# Nanobody mutations at a glyoxalase interface

The target was a bacterial glyoxalase: MAAILGLGGLFIKSEDPAAMGAWYKQVLGIDWGEYGAIFPHPDRGFTLISGFKHTSHYFDPSPLPVMLNLIVDDLDGMLDRVKAAGVEPLGRDDSDPNGRFGWLIDPWGLKIELWQPPAPAG

The starting nanobody, numbered sequentially rather than by an antibody scheme, was: QLQLVESGGGLVQAGGSLRLSCTASGSLPHMGWFRQGPGKEREFVASINLIDDETYYVDSVKGRFTISRDNAKNTLYLQMNSLKSEDTAVYYCAATPGPILRGAEHWGKGTRVTVSS

A model of the two together, with the target as the first chain:
């Protein structure tokens, strides 16, 4: 009878949560309001929780055992915004079959993966 | 330890067909096929997102190759039709927990496909 219905939120500790919200708003343009960033559930698609082996280097240089993936509509535009805000991206990959990717690290050591999924097949 | 084992390669005449299999010891949400021809870099062939069955193909194989999966058997397939000499390569299966497939950390050892004229 009991079931998990979905991901309800991600909560990150910070010595200054207001400064954290301001950074995400300034750098990524996230509408970070009184209660944080609220992303309504999409009509289609899914949110994935998945495990990497502890020996994976995919999260480097972040020391944290988690990485935040954020879907973007326009990777070039988002990376331009990031740079204009004074943040240097870690890198990008435009050749993957599953889309285009950019990476950065927030001031609290969390690696952020910006992901522009590919256009639908057809 | 996730292990990926490819099979089904062989010698086939141009215009023919082969079905490749990749048996996985576990499941990851993103899988795909890459290939490496003689003297060439490894290149993407086809991928599937096993959560929603979305598939992607390199242009040179569209309409000829089909990627699919048998969930019950934990097996990924690549059906290759209308084979051409330029399809000659070692074909590799790859898997990753995240969306980026080219940087996958789980790869098979490959299966050889030779297309003769």
């Amino acid at each position: 009878m009991a079931a998990i219905l979905g991901l309800g939120g991600l909560f990150i500790k910070s010595e200054d949560p207001a400064a954290m919200g301001a950074w995400y708003k300034q750098v990524l343009g996230i509408d970070w309001g009184e209660y944080g960033a609220i992303f309504p559930h999409p009509d289609r698609g899914f949110t994935l929780i998945s495990g990497f082996k502890h020996t994976s280097h995919y999260f480097d240089p972040s020391p944290l055992p988690v990485m935040l993936n954020l879907i973007v509509d326009d990777l070039d535009g988002m990376l331009d915004r990031v740079k204009a805000a004074g943040v240097e991206p870690l890198g990008r990959d435009d050749s993957d079959p599953n889309g285009r990717f950019g990476w950065l690290i927030d001031p609290w050591g969390l690696k952020i993966e910006l992901w522009q999924p590919p256009a639908p097949a057809g | 330890q996730l292990q990926l084992v490819e099979s089904g390669g062989g010698l086939v005449q141009a215009g023919g067909s082969l079905r490749l299999s990749c048996t996985a010891s576990g499941s990851l949400p993103h899988m795909g096929w890459f290939r490496q021809g003689p003297g060439k870099e490894r290149e993407f062939v086809a991928s599937i997102n096993l959560i929603d069955d979305e598939t992607y193909y390199v242009d040179s194989v569209k309409g000829r190759f089909t990627i699919s999966r048998d969930n019950a058997k934990n097996t990924l397939y690549l059906q290759m039709n209308s084979l051409k000499s330029e399809d000659t390569a070692v074909y590799y299966c790859a898997a990753t927990p995240g969306p980026i497939l080219r940087g996958a950390e789980h790869w098979g050892k490959g299966t050889r496909v030779t297309v003769s004229s």

Every binding outcome here came from a computed assessment of a predicted structure, with nothing measured.

## CDR2 and the adjoining framework

Design 1 changed the binder's Ser47 to Gly and Ile51 to Leu, and was predicted to diminish binding relative to the starting sequence, which served as the reference. Neither nanobody could be placed reliably on the target, so contacts could not explain the difference. Chemically, glycine removed a small polar side chain just before CDR2, while leucine moved the branch point of a hydrophobic one within that loop.

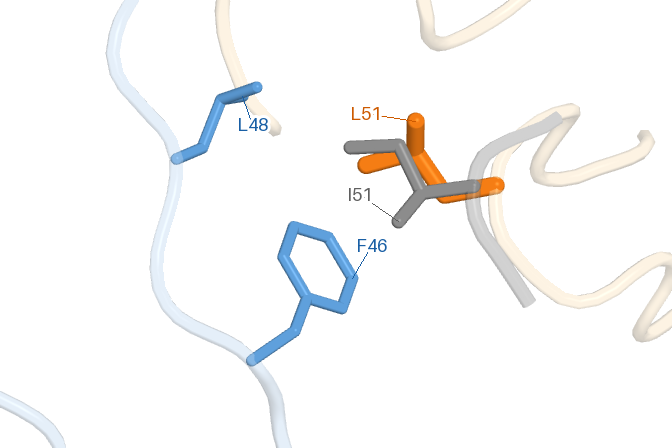
Binder Ile51 to Leu beside target Phe46 and Leu48, with the old side chain in gray, the new one in orange and target residues in blue. Throughout, dashed lines are the polar contacts of just the one model drawn; some don't hold up in repeat predictions, and the text doesn't count them.

In design 2, binder Ser47 to Asn accompanied the same Ile51 to Leu mutation, and predicted binding again diminished. Asparagine put a larger amide in place of the serine hydroxyl, but the binding geometry remained uncertain. The shared leucine may have contributed to both losses, although it was never tested alone.

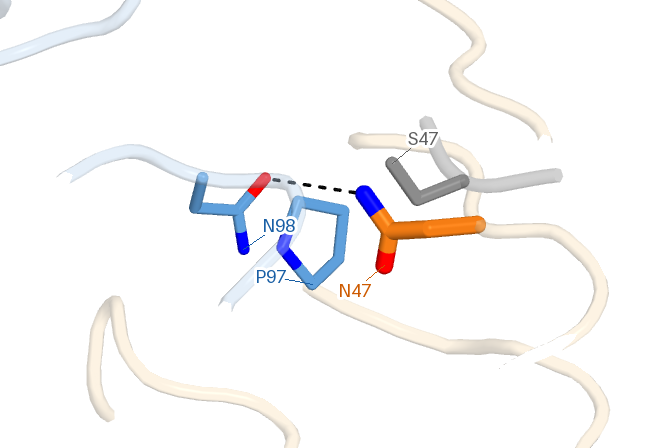
Binder Ser47 to Asn, shown with target Pro97 and Asn98.

## The CDR3 loop and its neighbours

Three binder mutations made up design 3: Tyr56 to Leu, Pro99 to Ser and Leu101 to Ile. Together they were predicted to diminish binding. The first removed an aromatic ring just after CDR2, while the others freed the CDR3 backbone at one position and added branching close to it at another. Without a dependable model of the complex, the loss could not be traced to any of them.

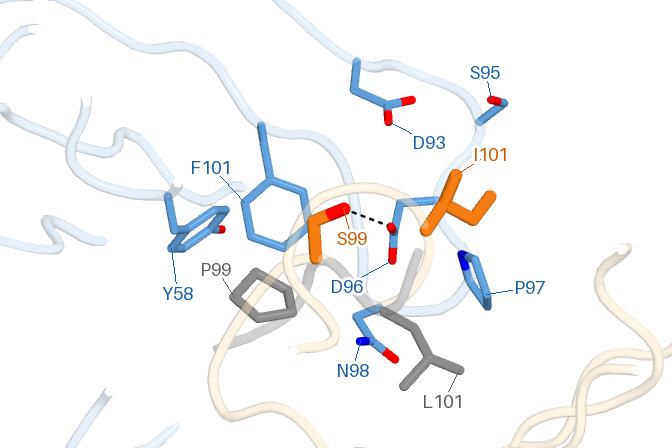
Binder Pro99 to Ser and Leu101 to Ile, with the old binder laid onto the new pose near target Tyr58, Asp96, Pro97 and Phe101.

Design 4 replaced binder Pro29 with Arg in CDR1 and Pro99 with Thr in CDR3, which was predicted to leave binding about the same. Unlike the reference, this variant had an interpretable pose. Binder Arg29 only grazed target Leu48 and Ile49, whereas binder Thr99 lay against target Phe101 and Trp115 and made a backbone hydrogen bond to target Asn98. Threonine's methyl group can suit such an aromatic surface, but these contacts brought no clear advantage, and the reference was kept.

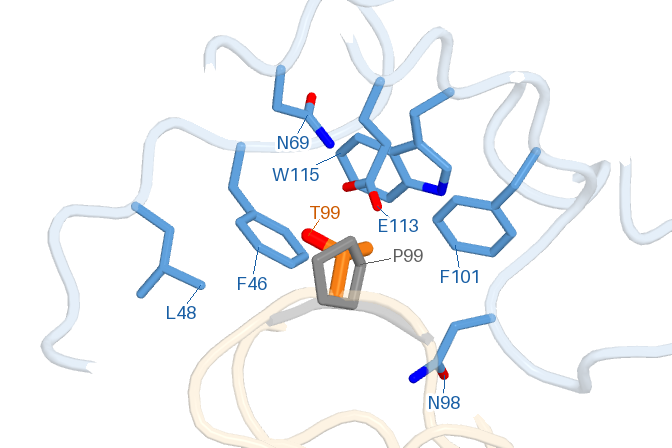
Binder Pro99 to Thr among target residues including Asn98, Phe101 and Trp115.

Changing the binder's Ile51 to Leu, Thr96 to Ile and Pro97 to Thr in design 5 diminished predicted binding. Near the start of CDR3, a hydroxyl gave way to hydrocarbon and the neighbouring position lost its backbone ring. Proline restricts the shapes a loop can adopt, so added flexibility was one possible cost, but no trustworthy contacts were available to support that reading.

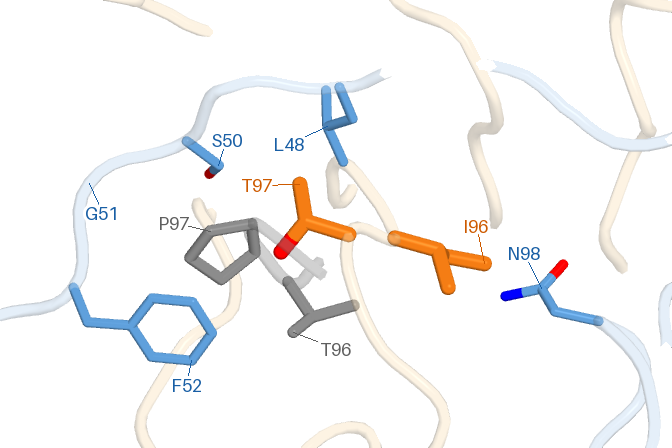
Binder Pro97 to Thr and Thr96 to Ile near target Leu48, Ser50, Gly51 and Phe52.

Design 6, with binder Pro97 to Arg and Ile100 to Pro, was also predicted to diminish binding. In effect, it moved a proline along CDR3, introduced a positive charge and removed a backbone NH at position 100. Any of these might have altered the loop, whose position on the target stayed unresolved.

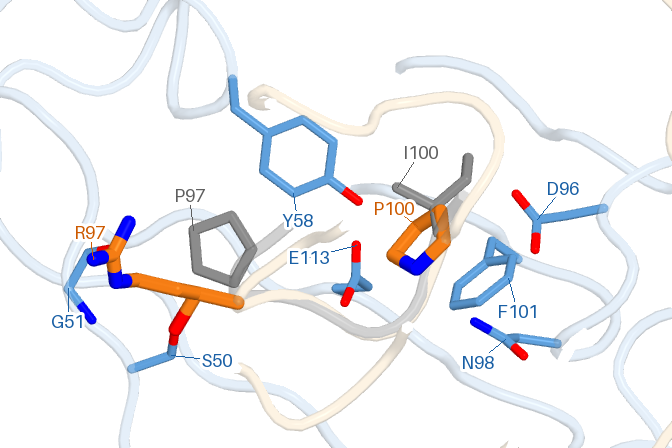
Binder Ile100 to Pro and Pro97 to Arg, with target residues including Ser50, Gly51, Tyr58 and Asp96.

For design 7, the binder mutations were His30 to Ile, Pro99 to Lys and Leu101 to Gln, and the prediction was diminished binding. CDR1 lost a polar ring, while CDR3 exchanged two nonpolar residues for long, flexible, polar ones. Such side chains are costly to bury without partners, though the model was too uncertain to show whether that had happened.

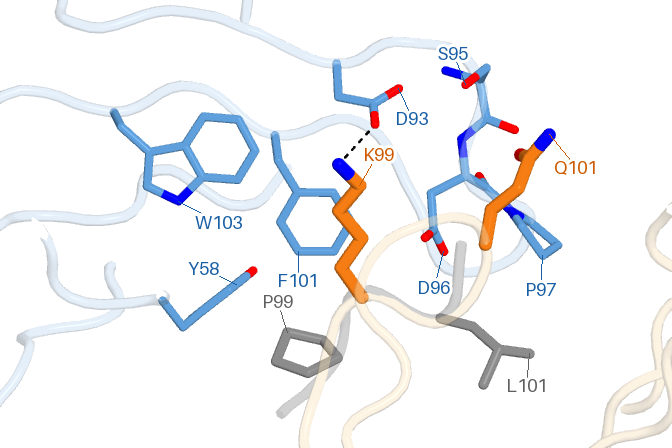
Binder Pro99 to Lys and Leu101 to Gln near target Tyr58, Asp93, Asp96 and Trp103.

Design 8 combined binder Tyr56 to Phe with Glu105 to Gln and was predicted to diminish binding. Both mutations were conservative in shape, one deleting a hydroxyl and the other neutralizing a charge late in CDR3. No reliable interface emerged to reveal which group had mattered.

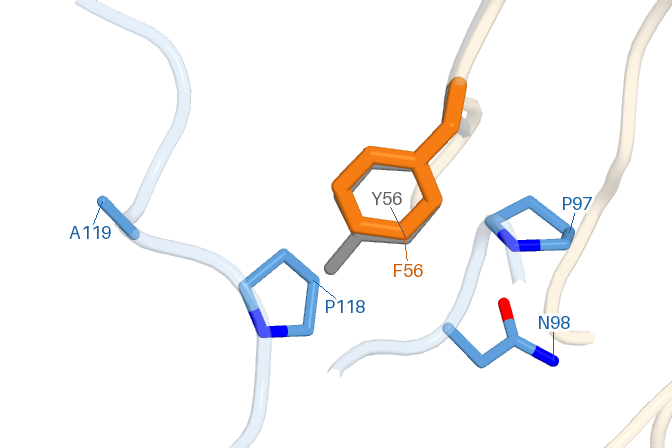
Binder Tyr56 to Phe beside target Pro97, Asn98, Pro118 and Ala119.

With binder Ile51 to Val and Ile100 to Val, design 9 likewise showed diminished binding in the prediction. Each mutation preserved the branch next to the backbone but shortened the side chain by a carbon. A loss of hydrophobic surface was a plausible cause, although the uncertain placement left it unconfirmed.

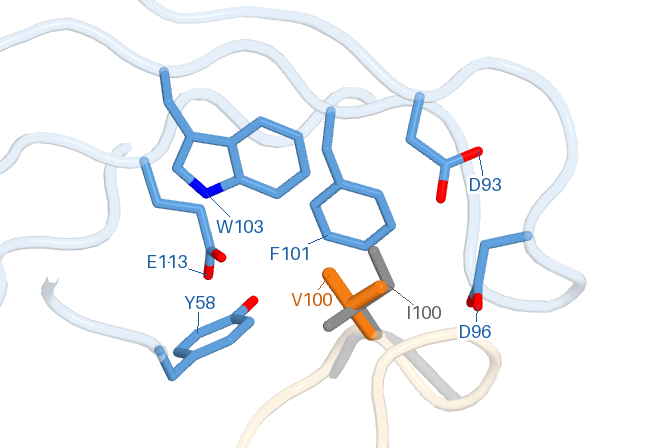
Binder Ile100 to Val among target residues including Tyr58, Asp93, Phe101 and Trp103.

Design 10 changed binder Asn49 to Tyr and Glu105 to Ser, a pairing predicted to diminish binding. It put a bulky ring into CDR2 and removed an acidic group from CDR3. Neither residue had well-defined contacts before or after, so the result went unexplained.

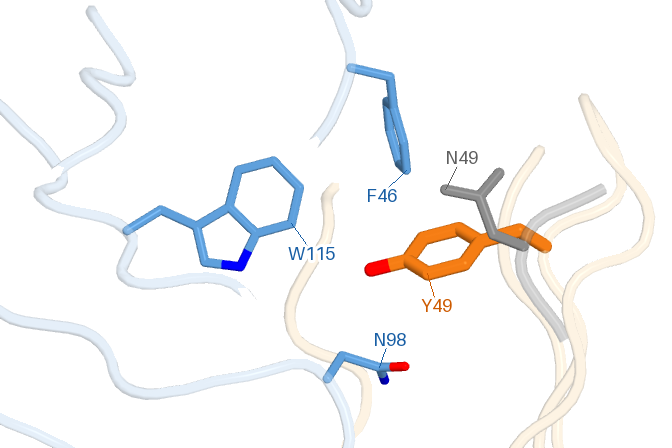
Binder Asn49 to Tyr, shown with target Phe46, Asn98 and Trp115.

The binder mutations Leu101 to Tyr and Glu105 to Asn, in design 11, were predicted to diminish binding as well, again without a settled pose. Glutamine, serine and asparagine at position 105 had each appeared in a poorer design. That pattern was compatible with a useful role for the glutamate, but each replacement had come with another mutation. The starting sequence remained the reference.

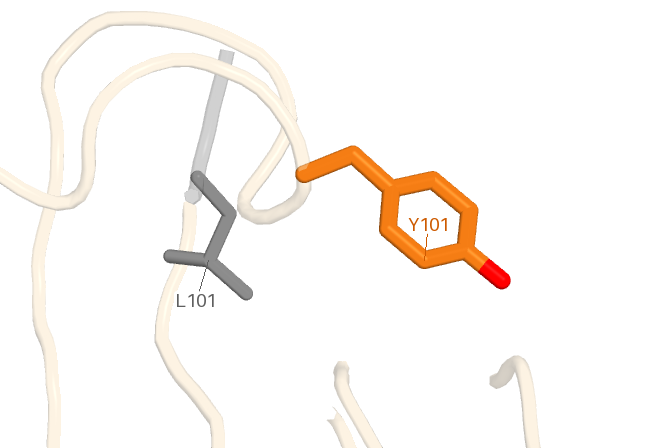
Binder Leu101 to Tyr, with the old binder laid onto the new pose and no target residue near enough to be drawn.

## Around the target's Asp93 to Asn98 segment

Design 12 changed binder Ser47 to Thr and Leu101 to Ile, and was predicted to boost binding. Where the reference had offered no reliable contacts, both new side chains now rested against target Pro97. Binder Ile101 also formed a backbone hydrogen bond to target Asp96.

A proline in a loop can present a small nonpolar surface, and threonine's extra methyl group and isoleucine's shape may have fitted it well. Neither mutation could be credited alone, however, and Ile101 had also appeared with different partners in the poorer design 3. Both were carried forward, making design 12 the reference.

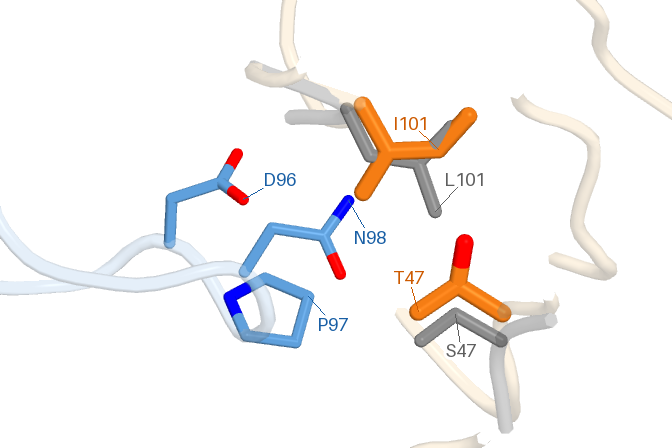
Binder Leu101 to Ile and Ser47 to Thr around target Asp96, Pro97 and Asn98.

In design 13, binder Ile100 to His and Ile101 to Phe boosted predicted binding further. The old Ile100 had occupied a site of mixed character, lined by the target's aromatic Tyr58, Phe101 and Trp103 and its acidic Asp93 and Asp96. Histidine kept all those neighbours and added hydrogen bonds to target Tyr58 and Asp93, engaging polar groups that a hydrocarbon side chain could not satisfy.

The binder's new Phe101 retained the backbone hydrogen bond to target Asp96 and the contact with target Pro97, and its larger side chain also reached target Asn98. Nearby, binder Arg102 lost a hydrogen bond to the backbone of target Ser95 and gained a salt bridge with target Asp93. Better polar matching, broader packing or both could have explained the gain. Design 13 became the reference.

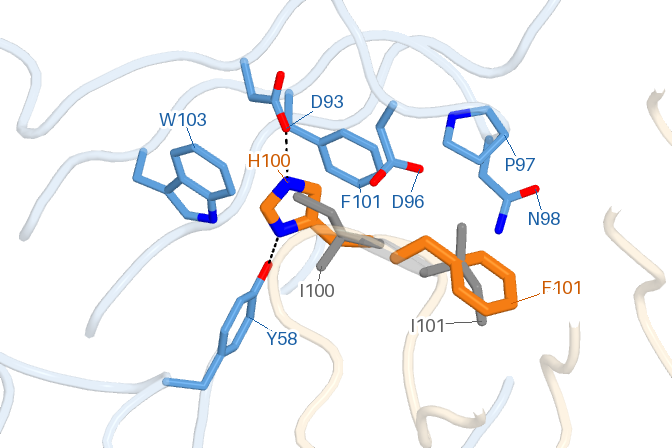
Binder Ile100 to His and Ile101 to Phe, with target residues including Tyr58, Asp93, Pro97 and Asn98.

Design 14 introduced binder Pro97 to Thr and His100 to Phe, and was predicted to diminish binding sharply. In the reference, binder Pro97 had sat against target Gly51 and Phe52, while binder His100 had hydrogen bonded to target Tyr58 and Asp93. After the mutations, the nanobody could no longer be positioned with confidence. Phenylalanine lacked the ring nitrogens needed for those bonds, and threonine may have loosened CDR3, but the two effects could not be separated. Neither mutation was kept.

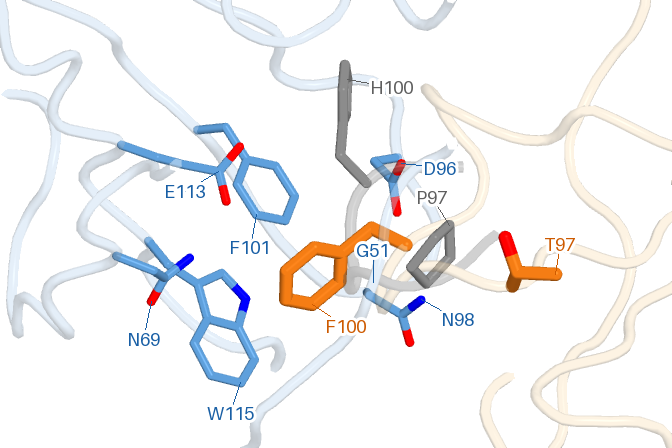
Binder His100 to Phe and Pro97 to Thr near target Gly51, Asp96, Phe101 and Trp115.

Design 15 carried three binder mutations, His30 to Phe, His100 to Arg and Gly103 to Tyr, which gave a large predicted boost in binding over design 13. Arg100 lay among the same target residues as the histidine, but replaced its hydrogen bonds with a salt bridge to target Asp93. Arginine seemed well matched to this site, since its long stem can lie along aromatic rings while its charged tip pairs with a carboxylate.

The other mutations filled out marginal contacts. Binder His30 had only brushed target Leu48 and Asn98, whereas Phe30 packed against that asparagine. Binder Gly103 had scarcely reached target Tyr58, and Tyr103 now supplied a ring to rest on it. Meanwhile, binder Arg102 lost its salt bridge with target Asp93, and binder Glu105 lost a hydrogen bond to the backbone of target His57. The new interactions apparently outweighed these losses, although each mutation's share was unknown. All three were retained in the new reference.

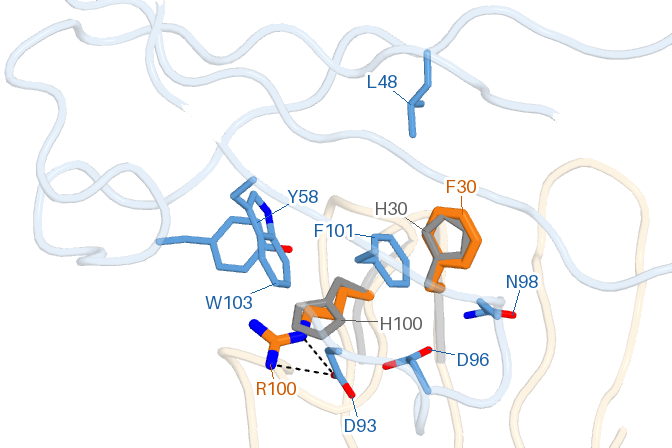
Binder His100 to Arg and His30 to Phe, with target residues including Leu48, Tyr58, Asp93 and Asn98.

## Around the target's Phe46 to Phe52 segment

Binder Asp52 to Val, Tyr56 to Leu and Pro99 to Leu, combined in design 16, were predicted to diminish binding greatly. Position 52 merely skimmed target Phe46 with either side chain. Binder Tyr56 had spanned target Pro97 and Pro118, but the smaller leucine reached only the former. Binder Leu99 preserved the proline's packing against target Phe101 and Trp115 and its backbone hydrogen bond to target Asn98, and added contact with target Phe46.

Elsewhere, binder Ile51 lost touch with target Leu48. The packing lost at positions 51 and 56, perhaps with a less constrained CDR3, may have cost more than the added contact was worth. Design 15 stayed the reference.

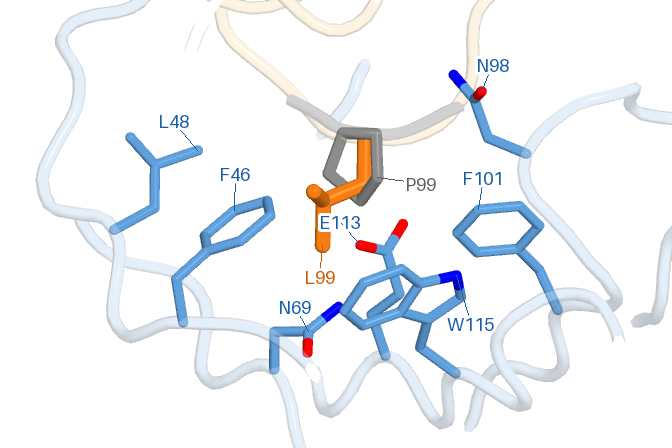
Binder Pro99 to Leu among target residues including Phe46, Asn98, Phe101 and Trp115.

Design 17 changed binder Ile51 to Pro and Pro97 to Asn, and predicted binding diminished steeply. Ile51 had covered target Phe46 and Leu48, whereas proline met only Phe46. Binder Asn97 maintained the backbone hydrogen bond to target Ser50 and the packing against target Gly51 and Phe52, and added a hydrogen bond to the Gly51 backbone.

The effects spread beyond the mutated sites. Binder Phe30 shifted from target Asn98 to target Phe46 and Leu48, and binder Asn49 gained a hydrogen bond to target Asn98. Binder Tyr56 lost its packing against target Pro97, as did binder Arg102 against target Ser95. Adding a proline to one loop and removing one from another may have disturbed the overall fit despite the extra hydrogen bonds. The mutations were not retained.

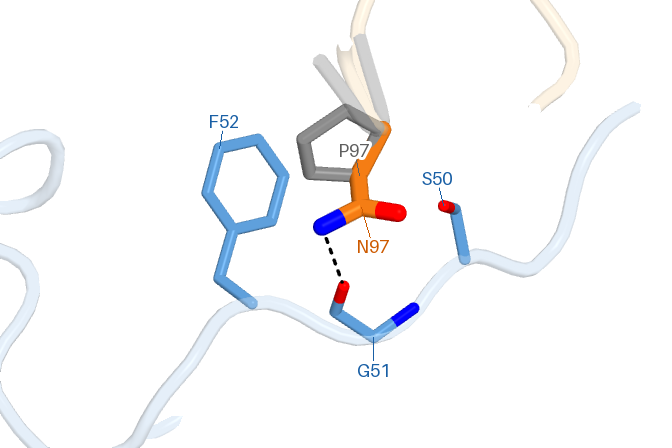
Binder Pro97 to Asn beside target Ser50, Gly51 and Phe52.

## The interface as a whole

The best design overall was design 15. Its differences from the start, His30 to Phe, Ser47 to Thr, Ile100 to Arg, Leu101 to Phe and Gly103 to Tyr, were together predicted to boost binding greatly, and its interface was modelled with confidence.

Its sequence was: QLQLVESGGGLVQAGGSLRLSCTASGSLPFMGWFRQGPGKEREFVATINLIDDETYYVDSVKGRFTISRDNAKNTLYLQMNSLKSEDTAVYYCAATPGPRFRYAEHWGKGTRVTVSS

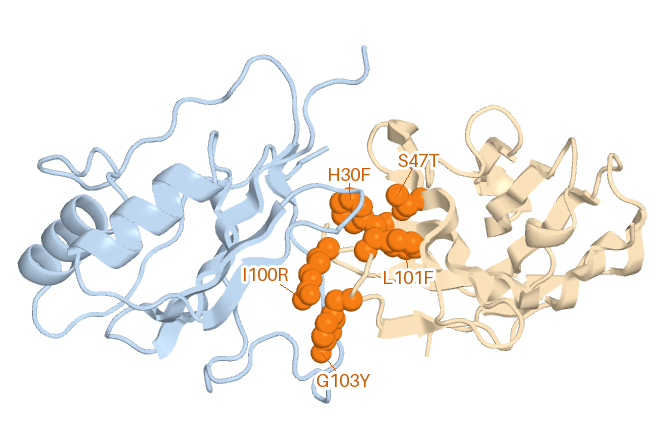
The whole final complex, with the target in pale blue, the binder in pale orange and side chains that differ from the start as orange spheres.

The predictions favored an interface carried largely by CDR3. At binder position 100, they favored a side chain able both to pack among the target's aromatic rings and to engage target Asp93, as histidine and arginine did. Binder Pro97 and Pro99 provided compact, rigid surfaces against target Phe52 and Trp115 respectively, and an aromatic residue at binder position 103 covered target Tyr58.

Around target Pro97, the favored arrangement was a largely nonpolar cluster of binder Phe44, Thr47, Tyr56 and Phe101, supported by backbone hydrogen bonds from binder Phe101 and Arg102 to target Asp96. A ring at binder position 30 met target Asn98, while the branched, hydrophobic binder Ile51 covered target Phe46 and Leu48.

The predictions disfavored designs that replaced binder Ile51, Tyr56 or Pro97, or put valine, proline or phenylalanine at position 100, and no design that replaced binder Pro99 improved on its reference. Because mutations always came in groups, these were cautions about combinations and did not establish the effect of any single residue. Overall, the models favored keeping the CDR3 prolines, pairing a positive charge with target Asp93 and preserving the surrounding packing, even where giving it up brought an extra hydrogen bond.